# Substitutions in a minibinder against a Helicobacter STAS domain protein

The target was a STAS domain-containing protein from Helicobacter, possibly one domain of it: MPNVFTMEGGIEDRRLSVVCTGQIRDYDEYKNFKSDLFELAETDEISHLKNKAFDVLEVKFIDSHPLPTCLIGFFLKLYERDKISVNLITNENKMLSFFIAMFLDEKLNVKLFL

The starting design was a 78-residue minibinder: SDEEETEEFHSILLKIFAEKIKKVKSKGSSGEAKKKIKSSTKKLIKVALKLGVPISQAKNALSKKVSKDKFDKVLKEV

The predicted pose of the binder on its target:
Amino acid sequence: MPNVFTMEGGIEDRRLSVVCTGQIRDYDEYKNFKSDLFELAETDEISHLKNKAFDVLEVKFIDSHPLPTCLIGFFLKLYERDKISVNLITNENKMLSFFIAMFLDEKLNVKLFL
Amino acid sequence: SDEEETEEFHSILLKIFAEKIKKVKSKGSSGEAKKKIKSSTKKLIKVALKLGVPISQAKNALSKKVSKDKFDKVLKEV
Repeated sequence: MPNVFTMEGGIEDRRLSVVCTGQIRDYDEYKNFKSDLFELAETDEISHLKNKAFDVLEVKFIDSHPLPTCLIGFFLKLYERDKISVNLITNENKMLSFFIAMFLDEKLNVKLFL
Repeated sequence: SDEEETEEFHSILLKIFAEKIKKVKSKGSSGEAKKKIKSSTKKLIKVALKLGVPISQAKNALSKKVSKDKFDKVLKEV
């Protein structure tokens, strides 16, 4: 089944910047999200990110709330395990409020854009 | 795997709430501290219910800082 979301982006100056439009609704779409991200990162697996072309992952989410918990866990693993700085930018106040309520907005640098 | 990532999220979330409550308790048992502990416990319960974190896991994670009876009282208020 085709994804509802779309993803565009690339690496510049050791920053992987991505714009994700639409929701990631289930586990299969989460796997597709990771696959698309790894393709942009020029790697096959997360374990290969240790010798990566980037130190910062920035994801701009447009109309993507709510994120599945496995995706949030993936971002946290990148931050905690792979030492990648993660910046999540959203157009939805509900998403920012959700991360604030979980005390995760500072770890993942969650910000609102309008 | 996706199960590992979800479990990692649950573990980190519970650790964050437990540490927040621990810090409040270390500053004393004032009325303000008790209020903060209750509100943090309530917030954890609401988040756990929404995200599918087992309530028993949340209760156990806080058990050294929030008695099981007090946790159960707050759970009933949610």

The site was mostly helical. Target residues Tyr27, Tyr30, Cys70 and Phe74 lay near the positive charges of Lys34, Lys77 and Arg81, and a hydrophobic stretch ran through Ile72, Leu76, Phe98, Met102 and Leu104 to the loop residue Phe103. The binder laid its first helix across both regions, while its second helix reached the target around Phe98 and Phe103. All structures and binding outcomes here were computed, and none was measured.

1. The first mutant combined D2M and E5D, which together were expected to strengthen the complex. In the binder's first helix, Asp2 had touched only the target's Tyr27, whereas the longer, nonpolar Met2 also reached Tyr30 and Cys70. Asp5 kept the glutamate's hydrogen bond to target Tyr30 and its salt bridges to Lys34 and Lys77, and now rested against Cys70 too. Either substitution could have supplied the gain, and both entered the running best.

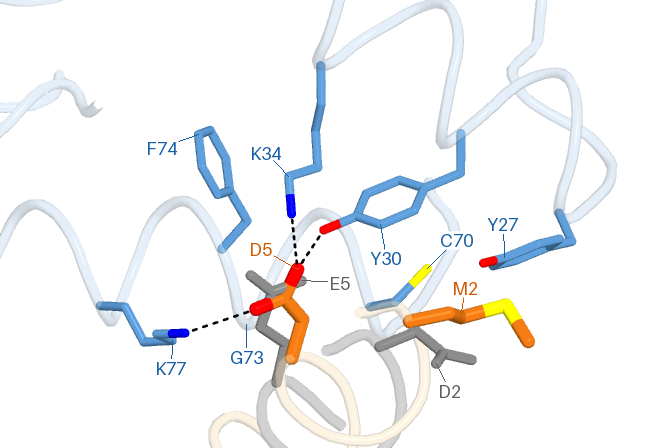
D2M and E5D, with old side chains in gray, new ones in orange, and target residues including Tyr27, Tyr30, Lys34 and Lys77 in blue. Only one of the repeated predictions is pictured each time, with dashes for its possible hydrogen bonds; the description keeps to bonds found in a majority of the models.

2. For the mutant carrying L14N and I16T, predicted binding deteriorated sharply. Binder Leu14 had made no steady target contact, while Ile16 had leaned on the target's Phe103 and Lys107. No reliable bound arrangement emerged. Lost hydrophobic packing or a less stable helix could have been responsible, and the pair was dropped.

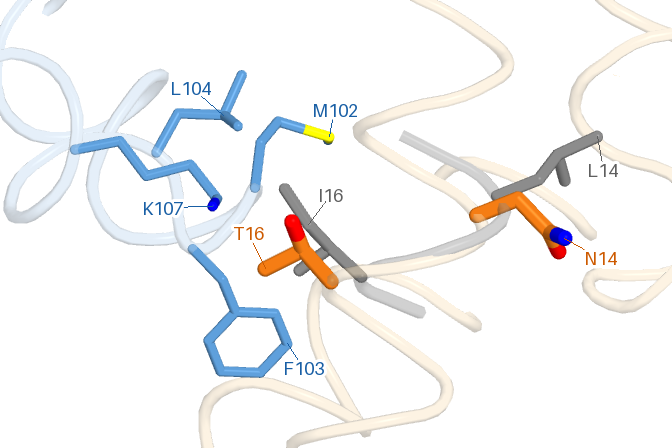
L14N and I16T, shown with target Met102, Phe103, Leu104 and Lys107.

3. Grafting L51T onto the running best greatly improved its modelled grip. In the binder's second helix, Leu51 had touched target Phe98 and Met102, and the smaller threonine kept Phe98 while trading Met102 for Thr69. Binder Ile16, Lys43 and Lys50 gained contacts with target Leu104, Phe103 and Phe98, respectively, suggesting that less bulk let the helices settle more snugly. Thr51 was kept.

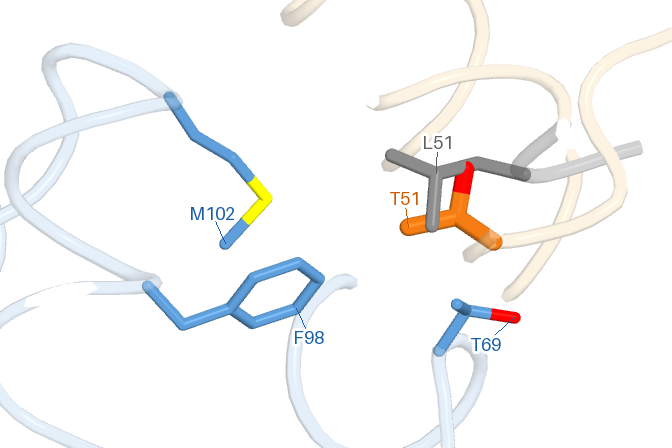
L51T beside target Thr69, Phe98 and Met102.

4. Under T6F and F9D, predicted binding was far worse. Binder Thr6 had touched target Cys70, and Phe9 had nestled among the target's Thr69, Ile72, Met102 and Leu104. The mutant could not be placed with confidence. Burying a carboxylate in that greasy patch was a likely cost, although the new ring at position 6 may have contributed. Neither was retained.

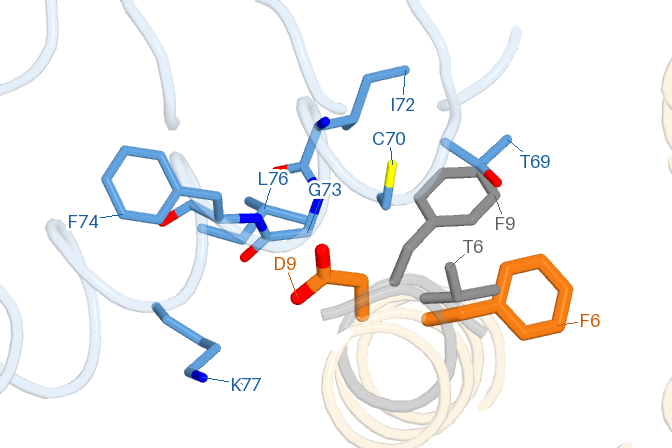
T6F and F9D laid onto the earlier design's pose, with target residues including Thr69, Cys70 and Ile72.

5. With F9H and F17R, binding was predicted to be severely compromised. The binder gave up two nonpolar rings, Phe9 in the hydrophobic patch and Phe17 against target Phe103, and no dependable complex was found. The polar replacements probably suited these surfaces poorly, but their effects could not be separated. The running best stood.

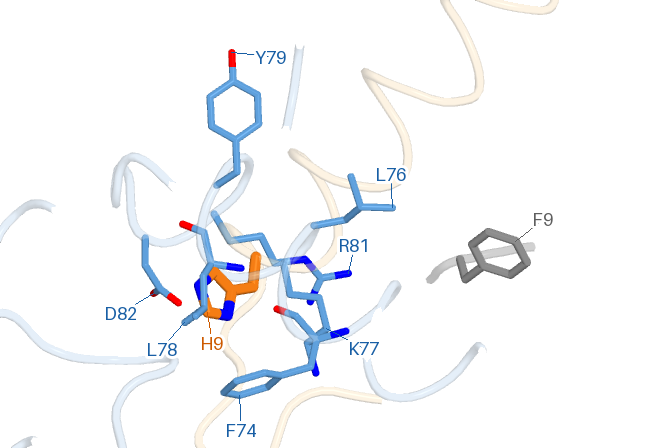
F9H laid onto the earlier design's pose, with target residues including Phe74, Leu76 and Lys77.

6. Applied to the running best, M2I and E8T were roughly neutral for computed binding. Binder Ile2 reached the same target residues as methionine had. Thr8 lost the glutamate's salt bridge to target Arg81 but touched Gly73 and Lys77, while binder Glu4 took up a bridge to Arg81, perhaps compensating. Neither substitution was carried forward.

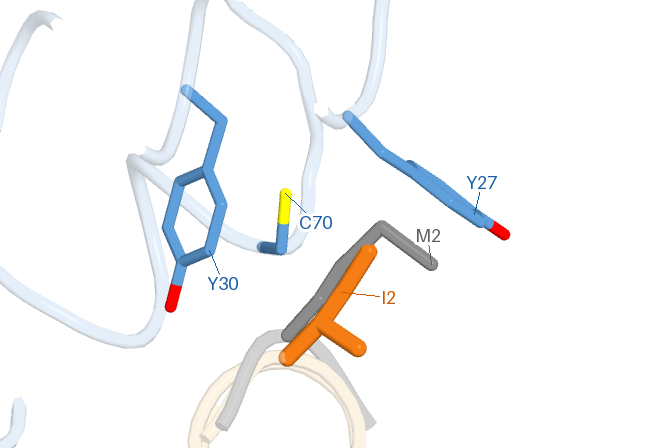
M2I beside target Tyr27, Tyr30 and Cys70.

7. On its own, I16F was expected to weaken the complex considerably. Binder Ile16 had touched target Phe103, Leu104 and Lys107, and phenylalanine kept only the last two. Farther away, binder Met2 lost target Tyr30 and binder Thr51 lost target Phe98. The ring seemed to shift the whole binder, despite a new salt bridge from its Lys15 to target Glu80. Isoleucine stayed.

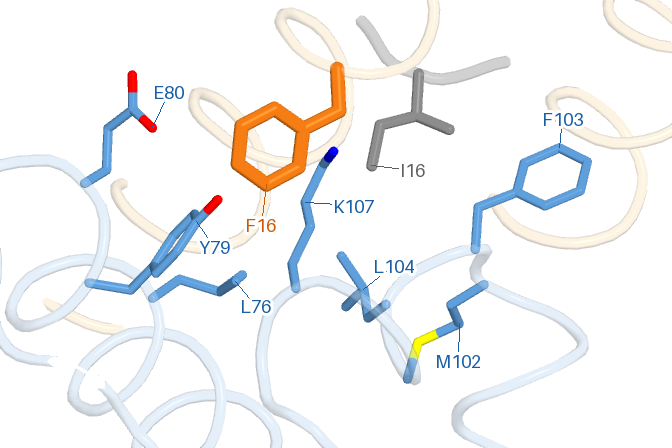
I16F among target residues including Glu80, Phe103, Leu104 and Lys107.

8. For the I12A and K20Q mutant, predicted binding persisted about unchanged. Binder Ala12 only grazed target Leu76, where isoleucine had packed, and Gln20 lay against target Phe103 as lysine had. This suggested some tolerance for less bulk at position 12 and no charge at position 20, but the pair was not adopted.

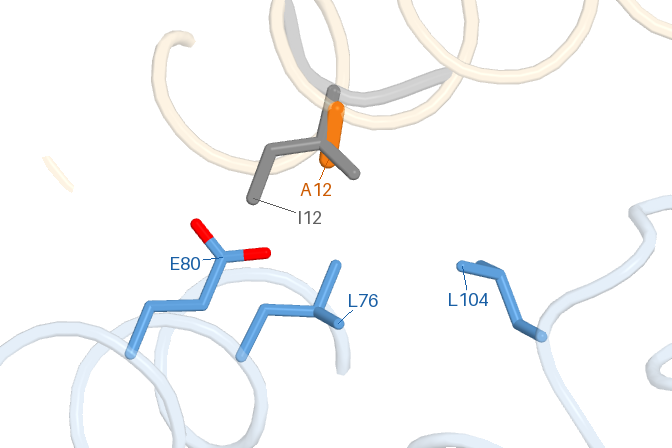
I12A beside target Leu76, Glu80 and Leu104.

9. Introducing D5S and I16W greatly loosened the binder's modelled grip. No trustworthy pose remained to inspect. Serine could not reproduce Asp5's salt bridges to target Lys34 and Lys77, and tryptophan put a still larger ring where phenylalanine had fared poorly. Crowding at position 16 was a plausible but unisolated cause, and both were discarded.

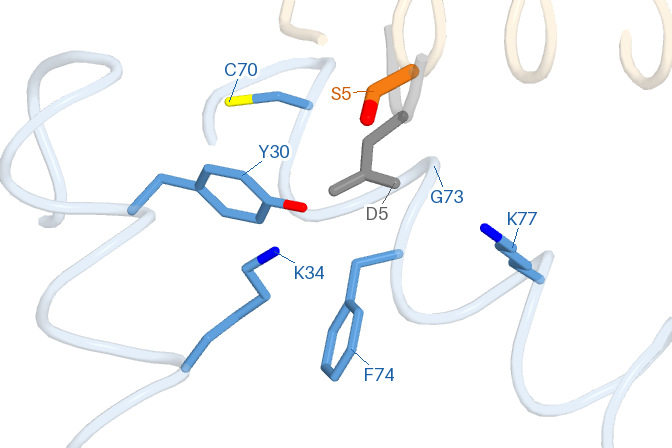
D5S with target residues including Tyr30, Lys34 and Lys77.

10. With K43R, binding was predicted to improve. In the binder's second helix, Lys43 had rested on target Ala101 and Phe103. Arginine kept those contacts and added hydrogen bonds to the target backbone at Ile100 and Ala101. Since the charge was unchanged, the gain probably came from the guanidinium group, which can donate to neighboring carbonyls at once. Arg43 joined the running best.

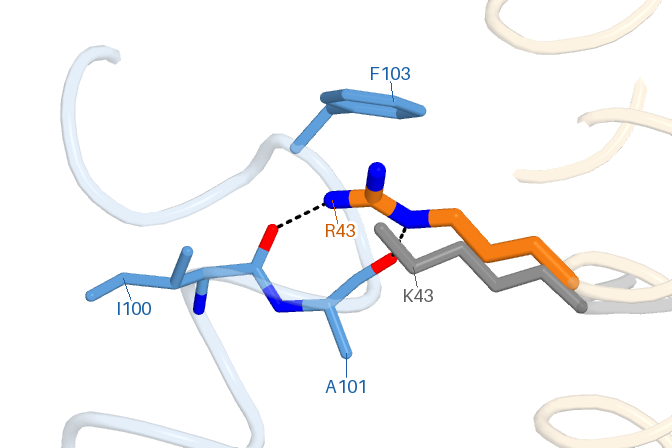
K43R beside target Ile100, Ala101 and Phe103.

11. Applied together, E4K and D5L strongly disfavored computed binding. Binder Glu4 had only brushed target Lys77, and Lys4 found no steady partner. Leu5 touched target Tyr30 and Cys70 without the aspartate's hydrogen bond or salt bridges, and binder Met2 lost its hold on both residues. Removing two acids and adding a lysine near the target's positive charges may have been the problem. Both were rejected.

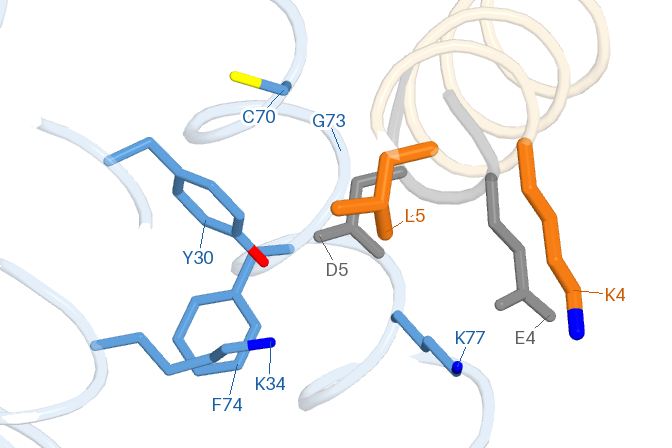
E4K and D5L with target residues including Tyr30, Lys34, Cys70 and Lys77.

12. Under E8I and I16V, predicted binding was better. Binder Ile8 gave up a salt bridge but packed against target Lys77 and Arg81, whose long side chains offer nonpolar surface as well as charge. The smaller Val16 kept target Phe103 and released Lys107, which binder Ile12 now reached along with target Glu80. Binder Ser1 also gained a backbone hydrogen bond to target Tyr30. Both substitutions were kept, with the credit undivided.

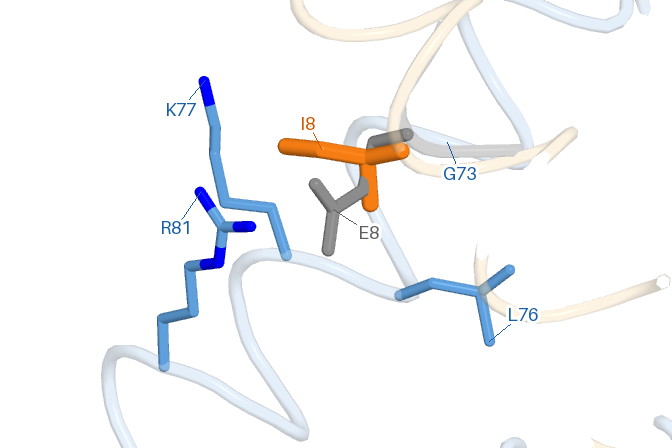
E8I beside target Gly73, Leu76, Lys77 and Arg81.

13. S1I was expected to leave the complex about as stable as before. At the binder's tip, Ile1 lost the backbone hydrogen bond to target Tyr30. Binder Met2 also lost its packing, while Glu3 picked up target Tyr27. The contacts did not explain why these losses cost so little. Serine remained.

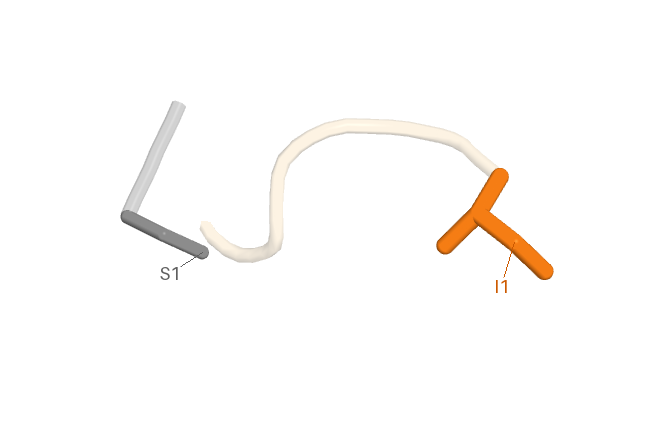
S1I with the old binder laid onto the new pose and no target residue close enough to draw.

14. For the V16M and R43Y mutant, computed binding deteriorated. Binder Met16 held target Phe103 and added Lys107, but Tyr43 touched only target Ala101, losing Phe103 and the arginine's backbone hydrogen bonds. Those losses offered a likely explanation, though extra length at position 16 could also have mattered. The running best was unchanged.

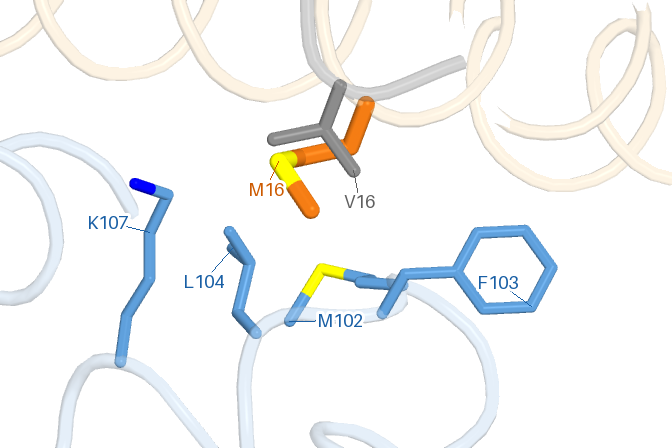
V16M beside target Met102, Phe103, Leu104 and Lys107.

15. Placing L13K in the running best drastically loosened its predicted grip. Binder Leu13 had sat against target Met102, one helical turn from the binder's Phe9, and the mutant had no convincing bound position. A charge here would probably have had to shed water without finding a partner. Leucine was retained.

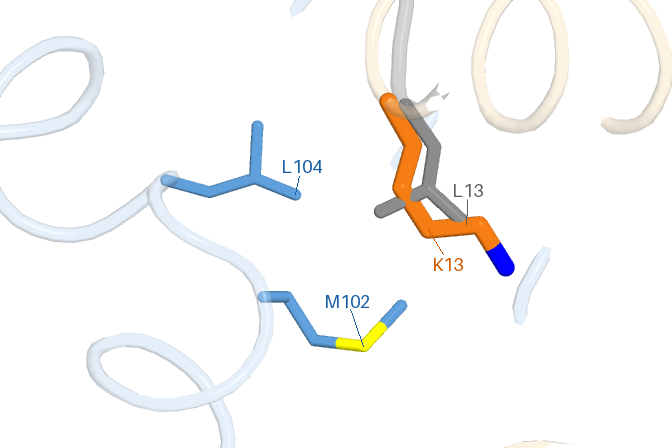
L13K with target Met102 and Leu104.

16. With D5P, binding was predicted to be essentially untouched. Binder Pro5 lay against target Tyr30, Cys70 and Gly73, but lacked the aspartate's hydrogen bond and salt bridges. Proline is often tolerated in a helix's first turn, which may have helped. It was not adopted, but it suggested that losing those bridges could not alone explain mutants 9 and 11.

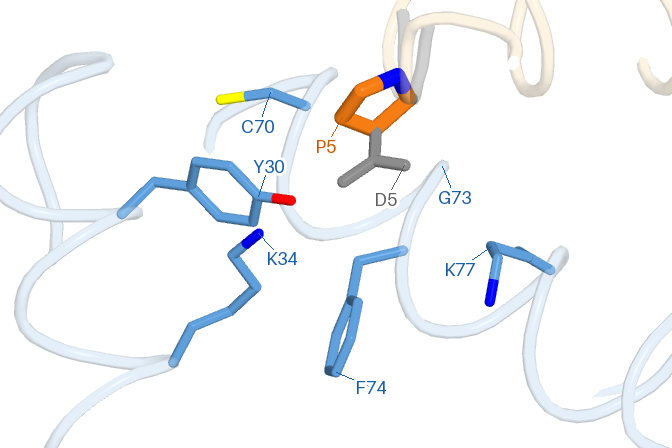
D5P among target residues including Tyr30, Cys70 and Gly73.

17. Applied alone, F9K heavily disfavored modelled binding. Lysine replaced the binder ring that had touched target Thr69, Ile72, Met102 and Leu104, and no reliable complex resulted. Unlike mutants 4 and 5, this one isolated position 9, supporting the inference that the patch needed a nonpolar partner. Phe9 stayed.

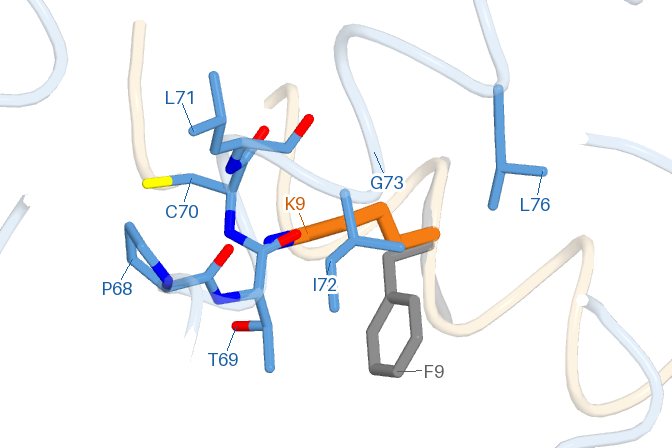
F9K laid onto the earlier design's pose, with target residues including Thr69, Ile72 and Leu76.

18. Under T6I and K65L, predicted binding was largely unaffected. Binder Thr6 had skimmed target Thr69 and Cys70, and isoleucine made firmer contact with Cys70, perhaps offset by the loss of binder Ser1's hydrogen bond. Position 65, in a binder loop, had no steady target contact in either form. Neither was kept.

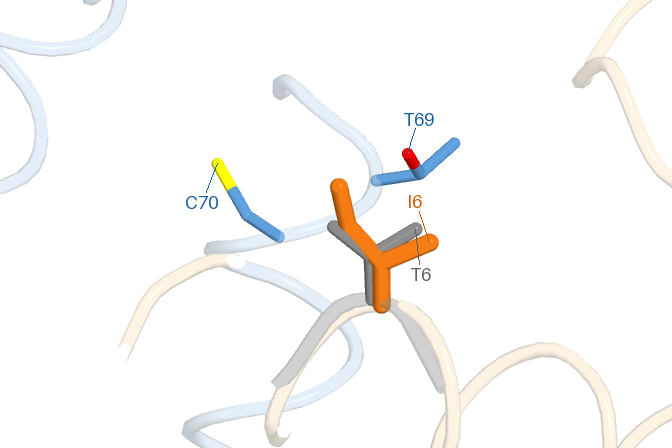
T6I beside target Thr69 and Cys70.

19. Together, S1D and V16W were expected to weaken the complex greatly. Binder Asp1 lost the backbone hydrogen bond to target Tyr30 and scarcely reached Tyr27 and Lys34. Trp16 met target Lys107 instead of Phe103. That echoed I16F and made the large ring the likelier culprit, although it was not tested alone. Both were dropped.

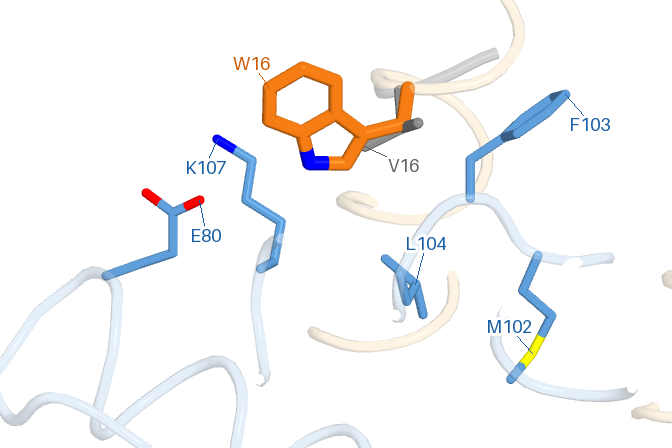
V16W with target residues including Glu80, Phe103 and Lys107.

The best design overall was mutant 12, carrying D2M, E5D, E8I, I16V, K43R and L51T. It had a confidently modelled interface and was predicted to bind far better than the start.

Its sequence was: SMEEDTEIFHSILLKVFAEKIKKVKSKGSSGEAKKKIKSSTKRLIKVALKTGVPISQAKNALSKKVSKDKFDKVLKEV

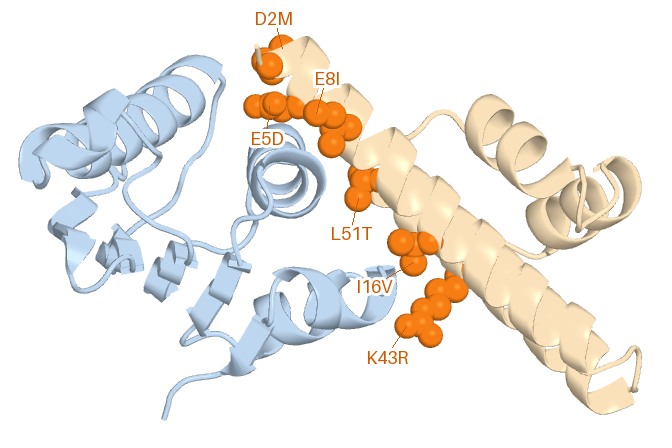
The final complex, with the target in pale blue, the binder in pale orange and side chains that differ from the start as orange spheres.

Against this target, the predictions favored a hydrophobic face on the binder's first helix, with Phe9 in the patch around target Ile72 and Leu104, Leu13 on target Met102, and Val16 and Phe17 on target Phe103. Position 16 did best with a compact, branched, nonpolar side chain. On the second helix, they favored a small threonine at 51, beside target Thr69 and Phe98, and an arginine at 43 to hydrogen bond with the target backbone.

The binder's N-terminal end was more forgiving. Methionine or isoleucine served at position 2, aspartate or proline at 5, and isoleucine at 8 did well alongside Val16. The changes the predictions argued against were charge at positions 9 or 13, aromatic bulk at 16, and a combined shift toward positive charge at 4 and 5, facing the target's Lys34 and Lys77.